The target is TsaE, a tRNA threonylcarbamoyladenosine biosynthesis protein from the Microgenomates group: MEKVTREFTSKSAEETKSFAKNLAKKIKAGEIVALYGSLGAGKTTFVQGLVAGLGYEGRVFSPTFIFVRPYKLANSKHPPARLRQANRAGKTGNRKQKGKIKTLYHIDLYRVEKETDLKTLGIEEFLADKDAASVIEWPEKIDKILPKETIKIKIEIIGENERRIKVDE

The starting binder was an antibody Fv: VH: QVQLQESGPGLVEPSGTLSLTCAVSGGSSISDYMWTWVRQTPGTGLEWIGEINGDDQTLYNPSLKSRVTISVDKSKNQFSLKLSSVIAADTAAYYCAREALMGNGLAYWGQGTLVTVSS VL: DIQMTQSPSSLSASVGDRVSITCRASQNVSRFLNWYQQKPGKAPKLLINAAKKLQSGVPSRVSGSGSGTDFTLTISSLQSEDFATYYCQQRFDDPWTFGQGTKVEIK

Here is the predicted structure of the unmutated complex.
Amino acid sequence: MEKVTREFTSKSAEETKSFAKNLAKKIKAGEIVALYGSLGAGKTTFVQGLVAGLGYEGRVFSPTFIFVRPYKLANSKHPPARLRQANRAGKTGNRKQKGKIKTLYHIDLYRVEKETDLKTLGIEEFLADKDAASVIEWPEKIDKILPKETIKIKIEIIGENERRIKVDE
Amino acid sequence: QVQLQESGPGLVEPSGTLSLTCAVSGGSSISDYMWTWVRQTPGTGLEWIGEINGDDQTLYNPSLKSRVTISVDKSKNQFSLKLSSVIAADTAAYYCAREALMGNGLAYWGQGTLVTVSS
Amino acid sequence: DIQMTQSPSSLSASVGDRVSITCRASQNVSRFLNWYQQKPGKAPKLLINAAKKLQSGVPSRVSGSGSGTDFTLTISSLQSEDFATYYCQQRFDDPWTFGQGTKVEIK
């Protein structure tokens, strides 16, 4: 598999969110996003953009203390009522909507200290969910079990308001 | 061990504001955890009101969102609940709680305080 | 909102009995389901999180099972301290809704 690296310089939290929102358009069901970066680099800000780009309209919290938070997507809170009323056939349409992400798992491994904690959390079960995508903060804790196809993103602090965002794959 | 204690007026007039404070003691810094308000009536059972973390990020039950404010006072290690424009249906036992580490659930609870909405 | 329906609403049992309480979610909640015990005049006590994980200090006669929409709390040999009301709660999609409760009474 060829490795493709993209780089973006963000000058604000809003630019970081916008970049993540655009990246969300390319994420498919079953895919895993690993976010690398130091404390304060903007990983949660990135997740806010990613979740919004996937159509979640609710509030995004860091799950540091609960490790995993699901976000229900697709027709979740406010489906377009006019679109639903106009579609009398009930057929979802063209391509059967295969690959649609139903859930985003927001995972934060900051507090994970031992590999035995990983089994207690059941993280492999979340990562194997074919109807979901995952975004992982502090993925260093699980490097051994990350699939090869994992989208790796590194956020580096390069100035007071500036971040370098590198996307591998 | 963390301890939570609710305080505030037990009687509130209709259309007034219900205001409660949860004091956190026993070694937990309010900045390090997620904190929750829950209420309970015999008729409606347990109802999640909302939650807040140490960065003032909140999530509210949509049924109460227009009337509820949850806030943190880091210097006092406390968090609070305000519910405006109260009605008789807001009469309940109010609990503050802390989320469990390692999973999702309310592992630590205050003893609860009854708030009555009555003229 | 995801509705949580418990069954039965109440039951009578004797010390030593095996009891089971079910909780059904109106939508798939994966394993994001908690169980609480509440005695009169007391706050709820978390027994189980993530459908199956016992909290510290909860006796091994208490267990949880299920995933998706159907969940069960089982007490394998009822003791006097187990007479209480039990609540399930989903934590998959906000608001975090509770079941209506199941009262376990001494026969």

The site centred on a target loop carrying Phe61, Phe65, Ile66 and Phe67, the strand surface around Pro70, Lys72, Thr103 and Tyr105, and the helical residues Leu121, Glu125 and Phe126. VH lay mainly along the loop, and VL over the strands and helical edge. Antibody residues are marked VH or VL and numbered sequentially along each chain; unmarked residues belong to the target. All structures and effects on binding here came from a prediction model, and none was measured.

Mutations were tried on the best design so far, called the parent. Trial 1 combined VH D32T+G103L with VL R31Y. VH Asp32 had brushed Phe65 and Arg111, VH Gly103 had grazed Phe65 and Ile66, and VL Arg31 had formed a salt bridge with Glu125. Predicted affinity was far lower, and no reliable pose emerged. Losing the charge pair may have hurt, though the mutations could not be judged separately.

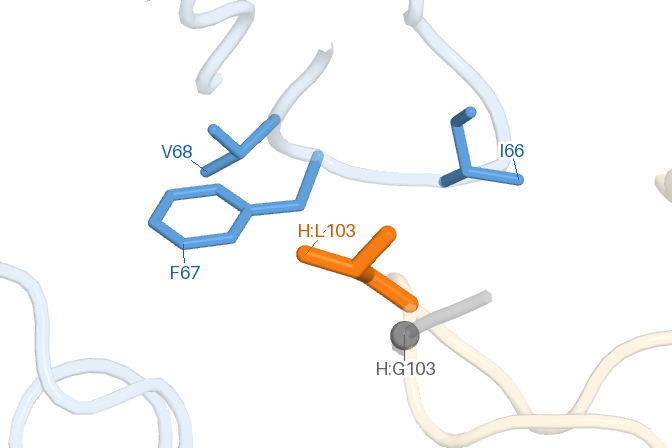
VH G103L beside Ile66, Phe67 and Val68, with the old side chain gray, the new one orange and target residues blue. These views use one predicted model apiece and draw its polar contacts as dashes; the text follows the consensus of the predictions, so the two can differ.

Trial 2 tested VH D32W with VL R31T+F92H, changing two of the same positions along with VL Phe92, which had rested on Pro70 and Thr103. This variant was predicted to bind far worse and could not be placed with confidence. Threonine cannot form the Glu125 salt bridge, and histidine is more polar than phenylalanine, so either could have contributed.

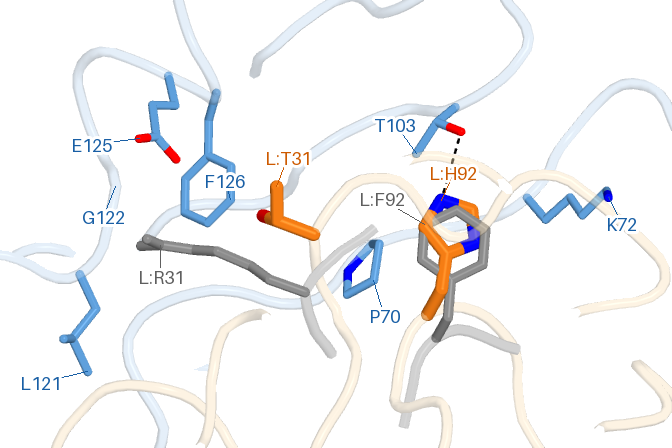
VL R31T+F92H with Pro70, Thr103, Glu125 and neighbouring target residues.

In trial 3, VH L101V+G103D altered two lightly engaged CDR-H3 residues: VH Leu101 had skimmed Phe65 and Arg111, and VH Gly103 had skimmed Phe65 and Ile66. Predicted affinity was about the same, so the parent stayed. Both replacements remained peripheral, which probably explains the tolerance, although VH Asn104 gained a hydrogen bond to the Val68 backbone.

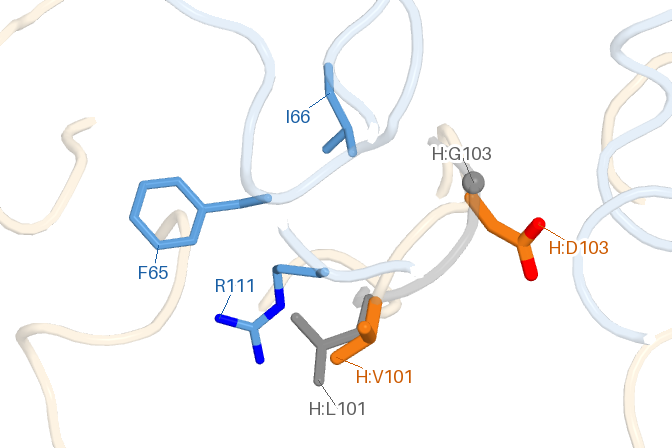
VH L101V+G103D near Phe65, Ile66 and Arg111.

Trial 4 paired VH T58V with VL F92S. VH Thr58 had made only glancing contact with Arg59 and Phe61, while VL Phe92 lay against Pro70 and Thr103. The pair was predicted to weaken binding greatly, leaving no dependable pose. Serine may be too small and polar to cover that patch, though the loss of the threonine hydroxyl could also have mattered.

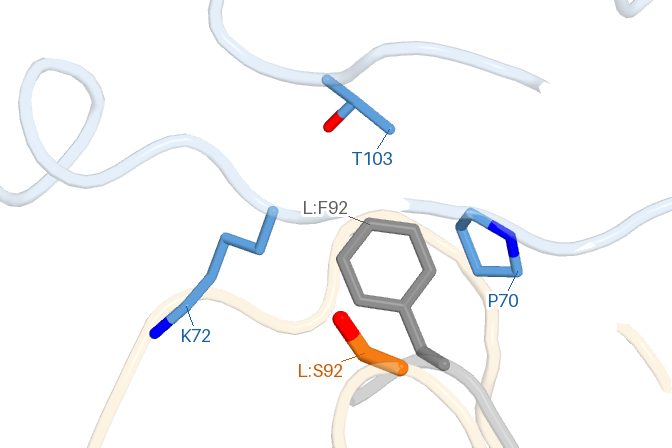
VL F92S beside Pro70, Lys72 and Thr103.

Trial 5 introduced VL N28D+F92M. VL Asn28 had no stable contact, and VL Phe92 again supplied the packing on Pro70 and Thr103. The variant was expected to be a stronger binder and became the parent. VL Met92 kept both contacts and reached Lys72, to which VL Asp28 made a backbone hydrogen bond. VL Gln27 switched from hydrogen bonding with Lys72 to packing against it, and VL Trp96 met Arg69. Flexible, nonpolar methionine may suit this patch better than histidine or serine, but the credit belongs to the pair.

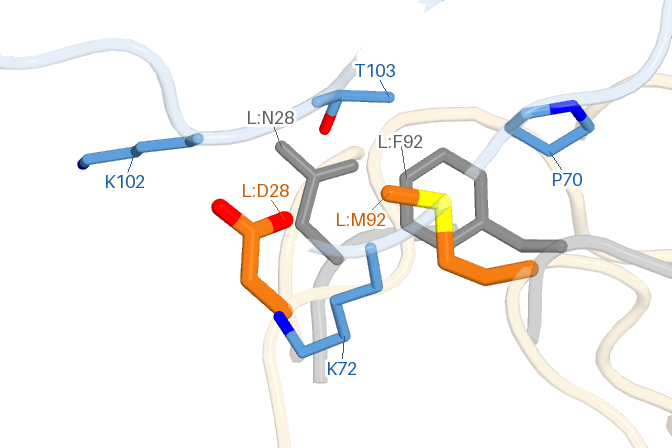
VL N28D+F92M with Pro70, Lys72, Lys102 and Thr103.

Trial 6 applied VL F32D+D93E. The ring of VL Phe32 had nestled among Pro70, Tyr105 and Phe126, and VL Asp93 had leaned on Lys72. Predicted affinity was much lower, with no trustworthy pose. A carboxylate is costly to bury among nonpolar rings, making VL F32D the likelier cause.

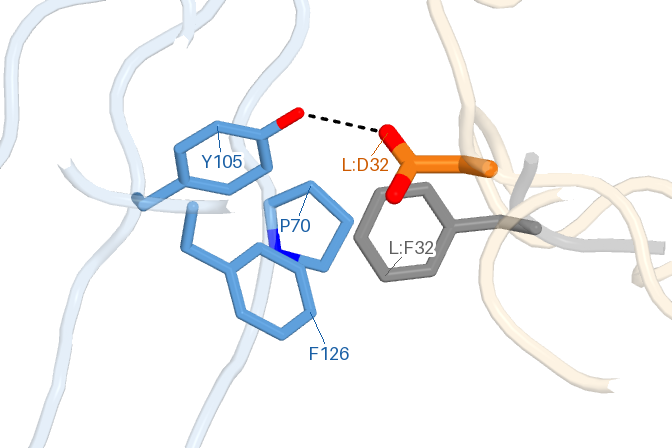
VL F32D facing Pro70, Tyr105 and Phe126.

Trial 7 combined VH D32E with VL F32G+P95E. VL Phe32 occupied that same cluster, VH Asp32 lightly touched Phe65 and Arg111, and VL Pro95 had no lasting contact. The design was expected to be a far weaker binder, and its placement was uncertain. Glycine would leave the ring's space empty, and replacing the proline may also have disturbed the shape of CDR-L3.

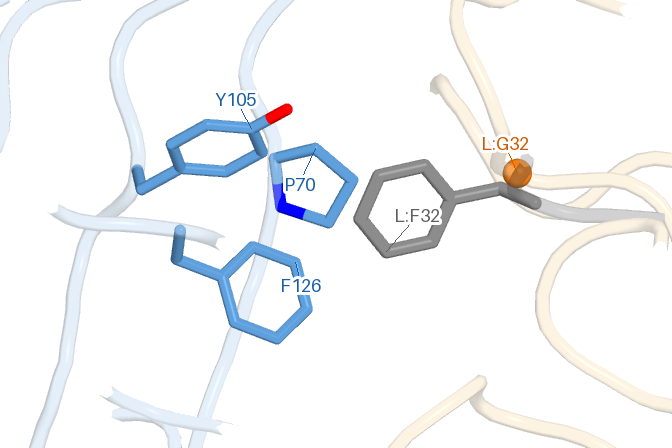
VL F32G with Pro70, Tyr105 and Phe126.

In trial 8, VH L59V accompanied VL F32Y. VH Leu59 had lain against Arg59, and VL Phe32 against Pro70, Tyr105 and Phe126. These conservative changes were predicted to weaken binding sharply, and no convincing pose was found. The cluster may not accommodate even an added hydroxyl, but the shorter VH side chain could share the blame.

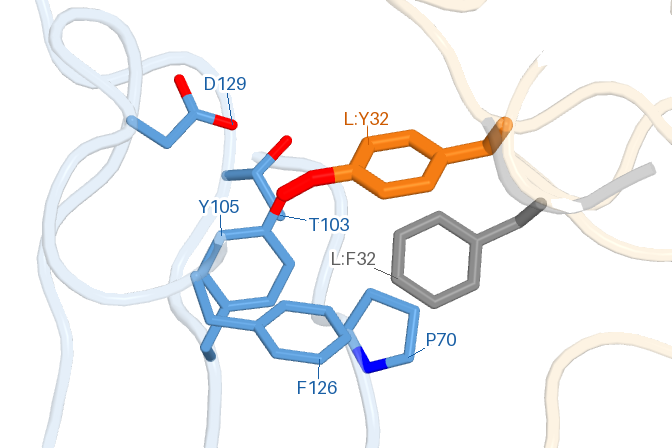
VL F32Y among Pro70, Thr103, Tyr105, Phe126 and Asp129.

Trial 9 tested VH Y33D with VL D93P. VH Tyr33 had just reached Phe65, and VL Asp93 had packed against Lys72. The variant was predicted to bind much worse, without a well-defined pose. Proline would remove an acid beside a lysine and constrain CDR-L3, while aspartate would put a charge near Phe65; either might be unfavourable.

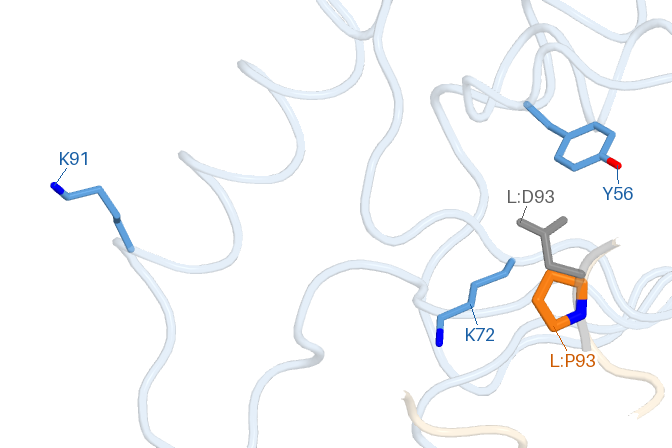
VL D93P near Tyr56, Lys72 and Lys91.

Trial 10 brought together VH E99Y and VL S30K. VH Glu99 had sat against Ile66, and VL Ser30 had grazed Tyr105. Predicted affinity was higher, and both mutations passed into the new parent. VL Lys30 formed a salt bridge with Asp129, while VH Tyr99 kept the Ile66 contact and VH Met34 joined it. The new charge pair plausibly helped offset several losses: VH Asn53 left Phe65, VH Leu59 eased off Arg59, and VL Asp94 lost its salt bridge with Arg69.

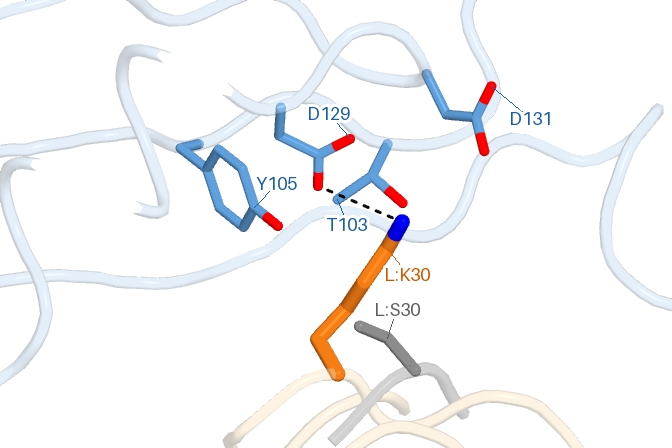
VL S30K with Thr103, Tyr105, Asp129 and Asp131.

Trial 11 made VH D32Y+Y33T and VL K53Y. Both VH residues had brushed Phe65, with VH Asp32 also near Arg111, and VL Lys53 had packed on Thr120 and Leu121. Together they were predicted to weaken binding. VH Thr33 settled onto Phe65 and VL Lys52 paired with Glu125, but VH Tyr32 lost touch with Arg111, VL Tyr53 kept only Thr120, and VH Met34 traded Ile66 for Phe61. The lost packing may have outweighed the gains.

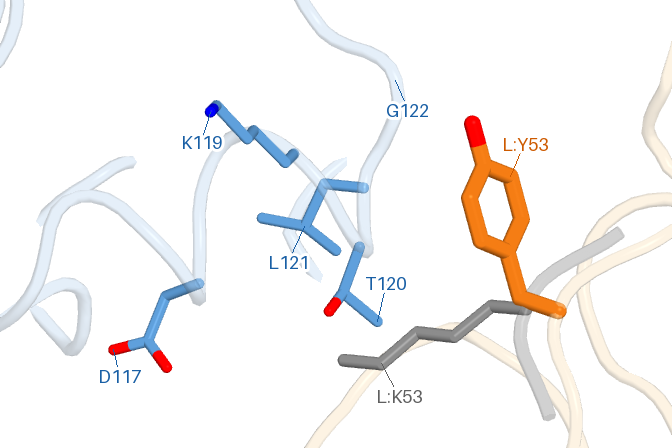
VL K53Y beside Lys119, Thr120, Leu121 and their target neighbours.

Trial 12 used VL F32R+M92N. VL Phe32 had contacted Val68, Pro70, Tyr105 and Phe126, and VL Met92 had covered Pro70, Lys72 and Thr103. Predicted affinity was far lower, and no pose could be trusted. Both nonpolar partners of Pro70 had become polar, which probably undermined the centre of the VL interface.

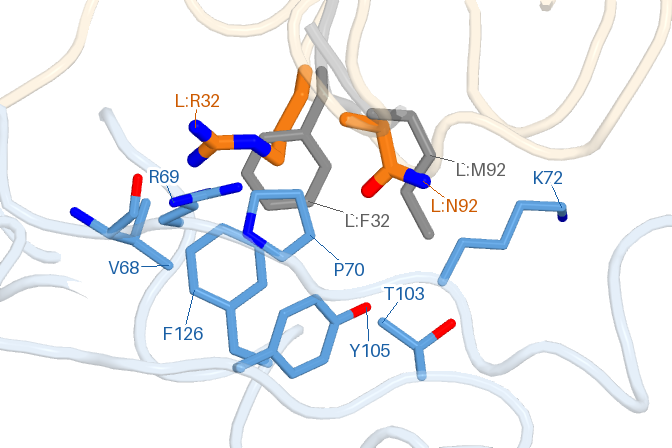
VL F32R+M92N overlaid on the parent's pose, with Val68, Pro70, Lys72, Thr103, Tyr105 and Phe126.

In trial 13 the mutations were VL D28F+R91S. VL Asp28 had bonded to Lys72 through its backbone, and VL Arg91 had skimmed Ile66 and Pro70. The variant was expected to be a weaker binder. VL Phe28 retained the backbone bond, while VL Ser91 only grazed Pro70. Packing was lost between VH Tyr99 and Ile66 and between VL Phe32 and Val68, as was a hydrogen bond from VH Thr58 to Arg59. Other contacts appeared, including a salt bridge from VH Glu51 to Arg69, so the contacts offered no clear explanation.

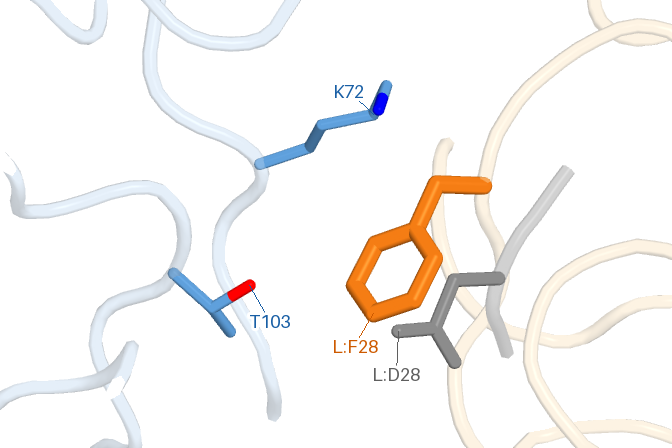
VL D28F beside Lys72 and Thr103.

Trial 14 tested VH L59I+Y99G. VH Leu59 had loosely touched Arg59, Phe61 and Arg69, and VH Tyr99 had rested on Ile66. Predicted affinity was essentially unchanged, and the parent was kept. VH Ile59 and VH Met34 now packed on Phe61, while VH Gly99 and VH Met34 left Ile66 and VH Thr58 lost its bond to Arg59. Either the changes cancelled or the tyrosine had contributed little.

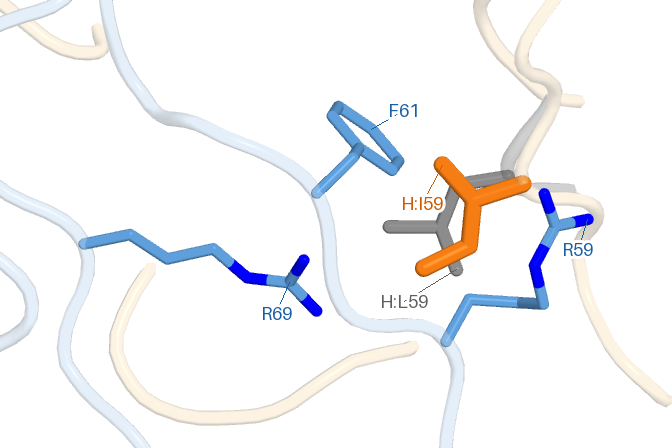
VH L59I with Arg59, Phe61 and Arg69.

Trial 15 combined VH D55E+M102G+N104R. VH Asp55 had no stable contact, VH Met102 had packed on Phe67, Val112 and Leu121, and VH Asn104 had hydrogen bonded to the Val68 backbone. The set was predicted to strengthen binding and was carried forward. VH Gly102 made a backbone-to-backbone hydrogen bond with Phe65, and VH Arg104 bonded to the Ile66 backbone while lying along Ile66 and Val68. VH Glu55 stayed uninvolved, and VL Phe32 slipped off Val68. VH Asp32 gained a salt bridge with Arg111, and VH Asn53 and VH Leu101 packed on Phe65. Glycine may have let CDR-H3 fit closer to the target loop, though no mutation was tested alone.

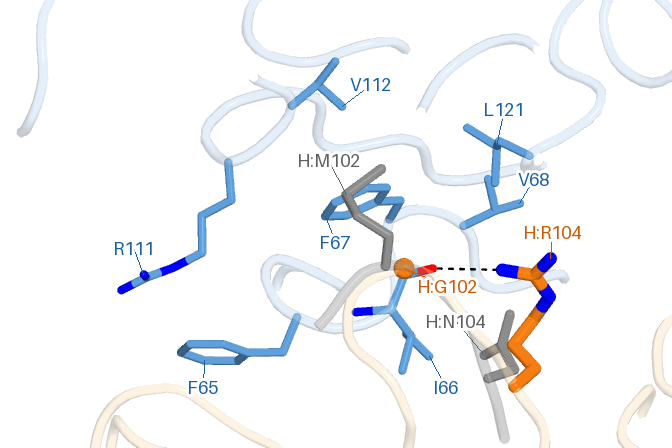
VH M102G+N104R with Phe65, Ile66, Phe67, Val68, Arg111, Val112 and Leu121.

That design was the best overall, with a confidently modelled interface and far higher predicted affinity than the start. It carried VH D55E+E99Y+M102G+N104R and VL N28D+S30K+F92M.

Its sequence was: VH: QVQLQESGPGLVEPSGTLSLTCAVSGGSSISDYMWTWVRQTPGTGLEWIGEINGEDQTLYNPSLKSRVTISVDKSKNQFSLKLSSVIAADTAAYYCARYALGGRGLAYWGQGTLVTVSS VL: DIQMTQSPSSLSASVGDRVSITCRASQDVKRFLNWYQQKPGKAPKLLINAAKKLQSGVPSRVSGSGSGTDFTLTISSLQSEDFATYYCQQRMDDPWTFGQGTKVEIK

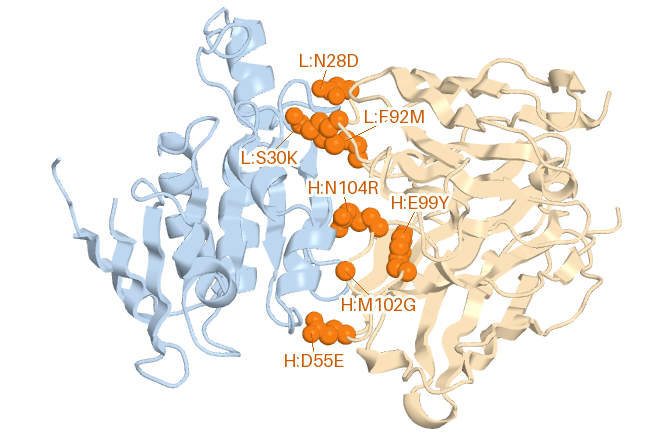
The whole final complex, with the target pale blue, the binder pale orange and side chains that differ from the start as orange spheres.

For this target, the predictions favoured nonpolar cover around Pro70: phenylalanine at VL 32 against Tyr105 and Phe126, and methionine at VL 92 reaching Lys72 and Thr103. Around that core they favoured complementary charges, with VL Lys30 facing Asp129, VL Arg31 facing Glu125, VL Asp94 facing Arg69 and VH Asp32 facing Arg111. Along the Phe65 to Val68 stretch, they favoured backbone hydrogen bonds from a small VH Gly102 and a long VH Arg104, supported by packing from VH Met34 and VH Leu101.

They argued against replacing VL Phe32, even with tyrosine, and against small or polar residues at VL 92. Every variant that changed VL Arg31, VL Asp93 or VH Asp32 was also predicted to bind worse. Because mutations always came in groups, these preferences remain inferences from combinations.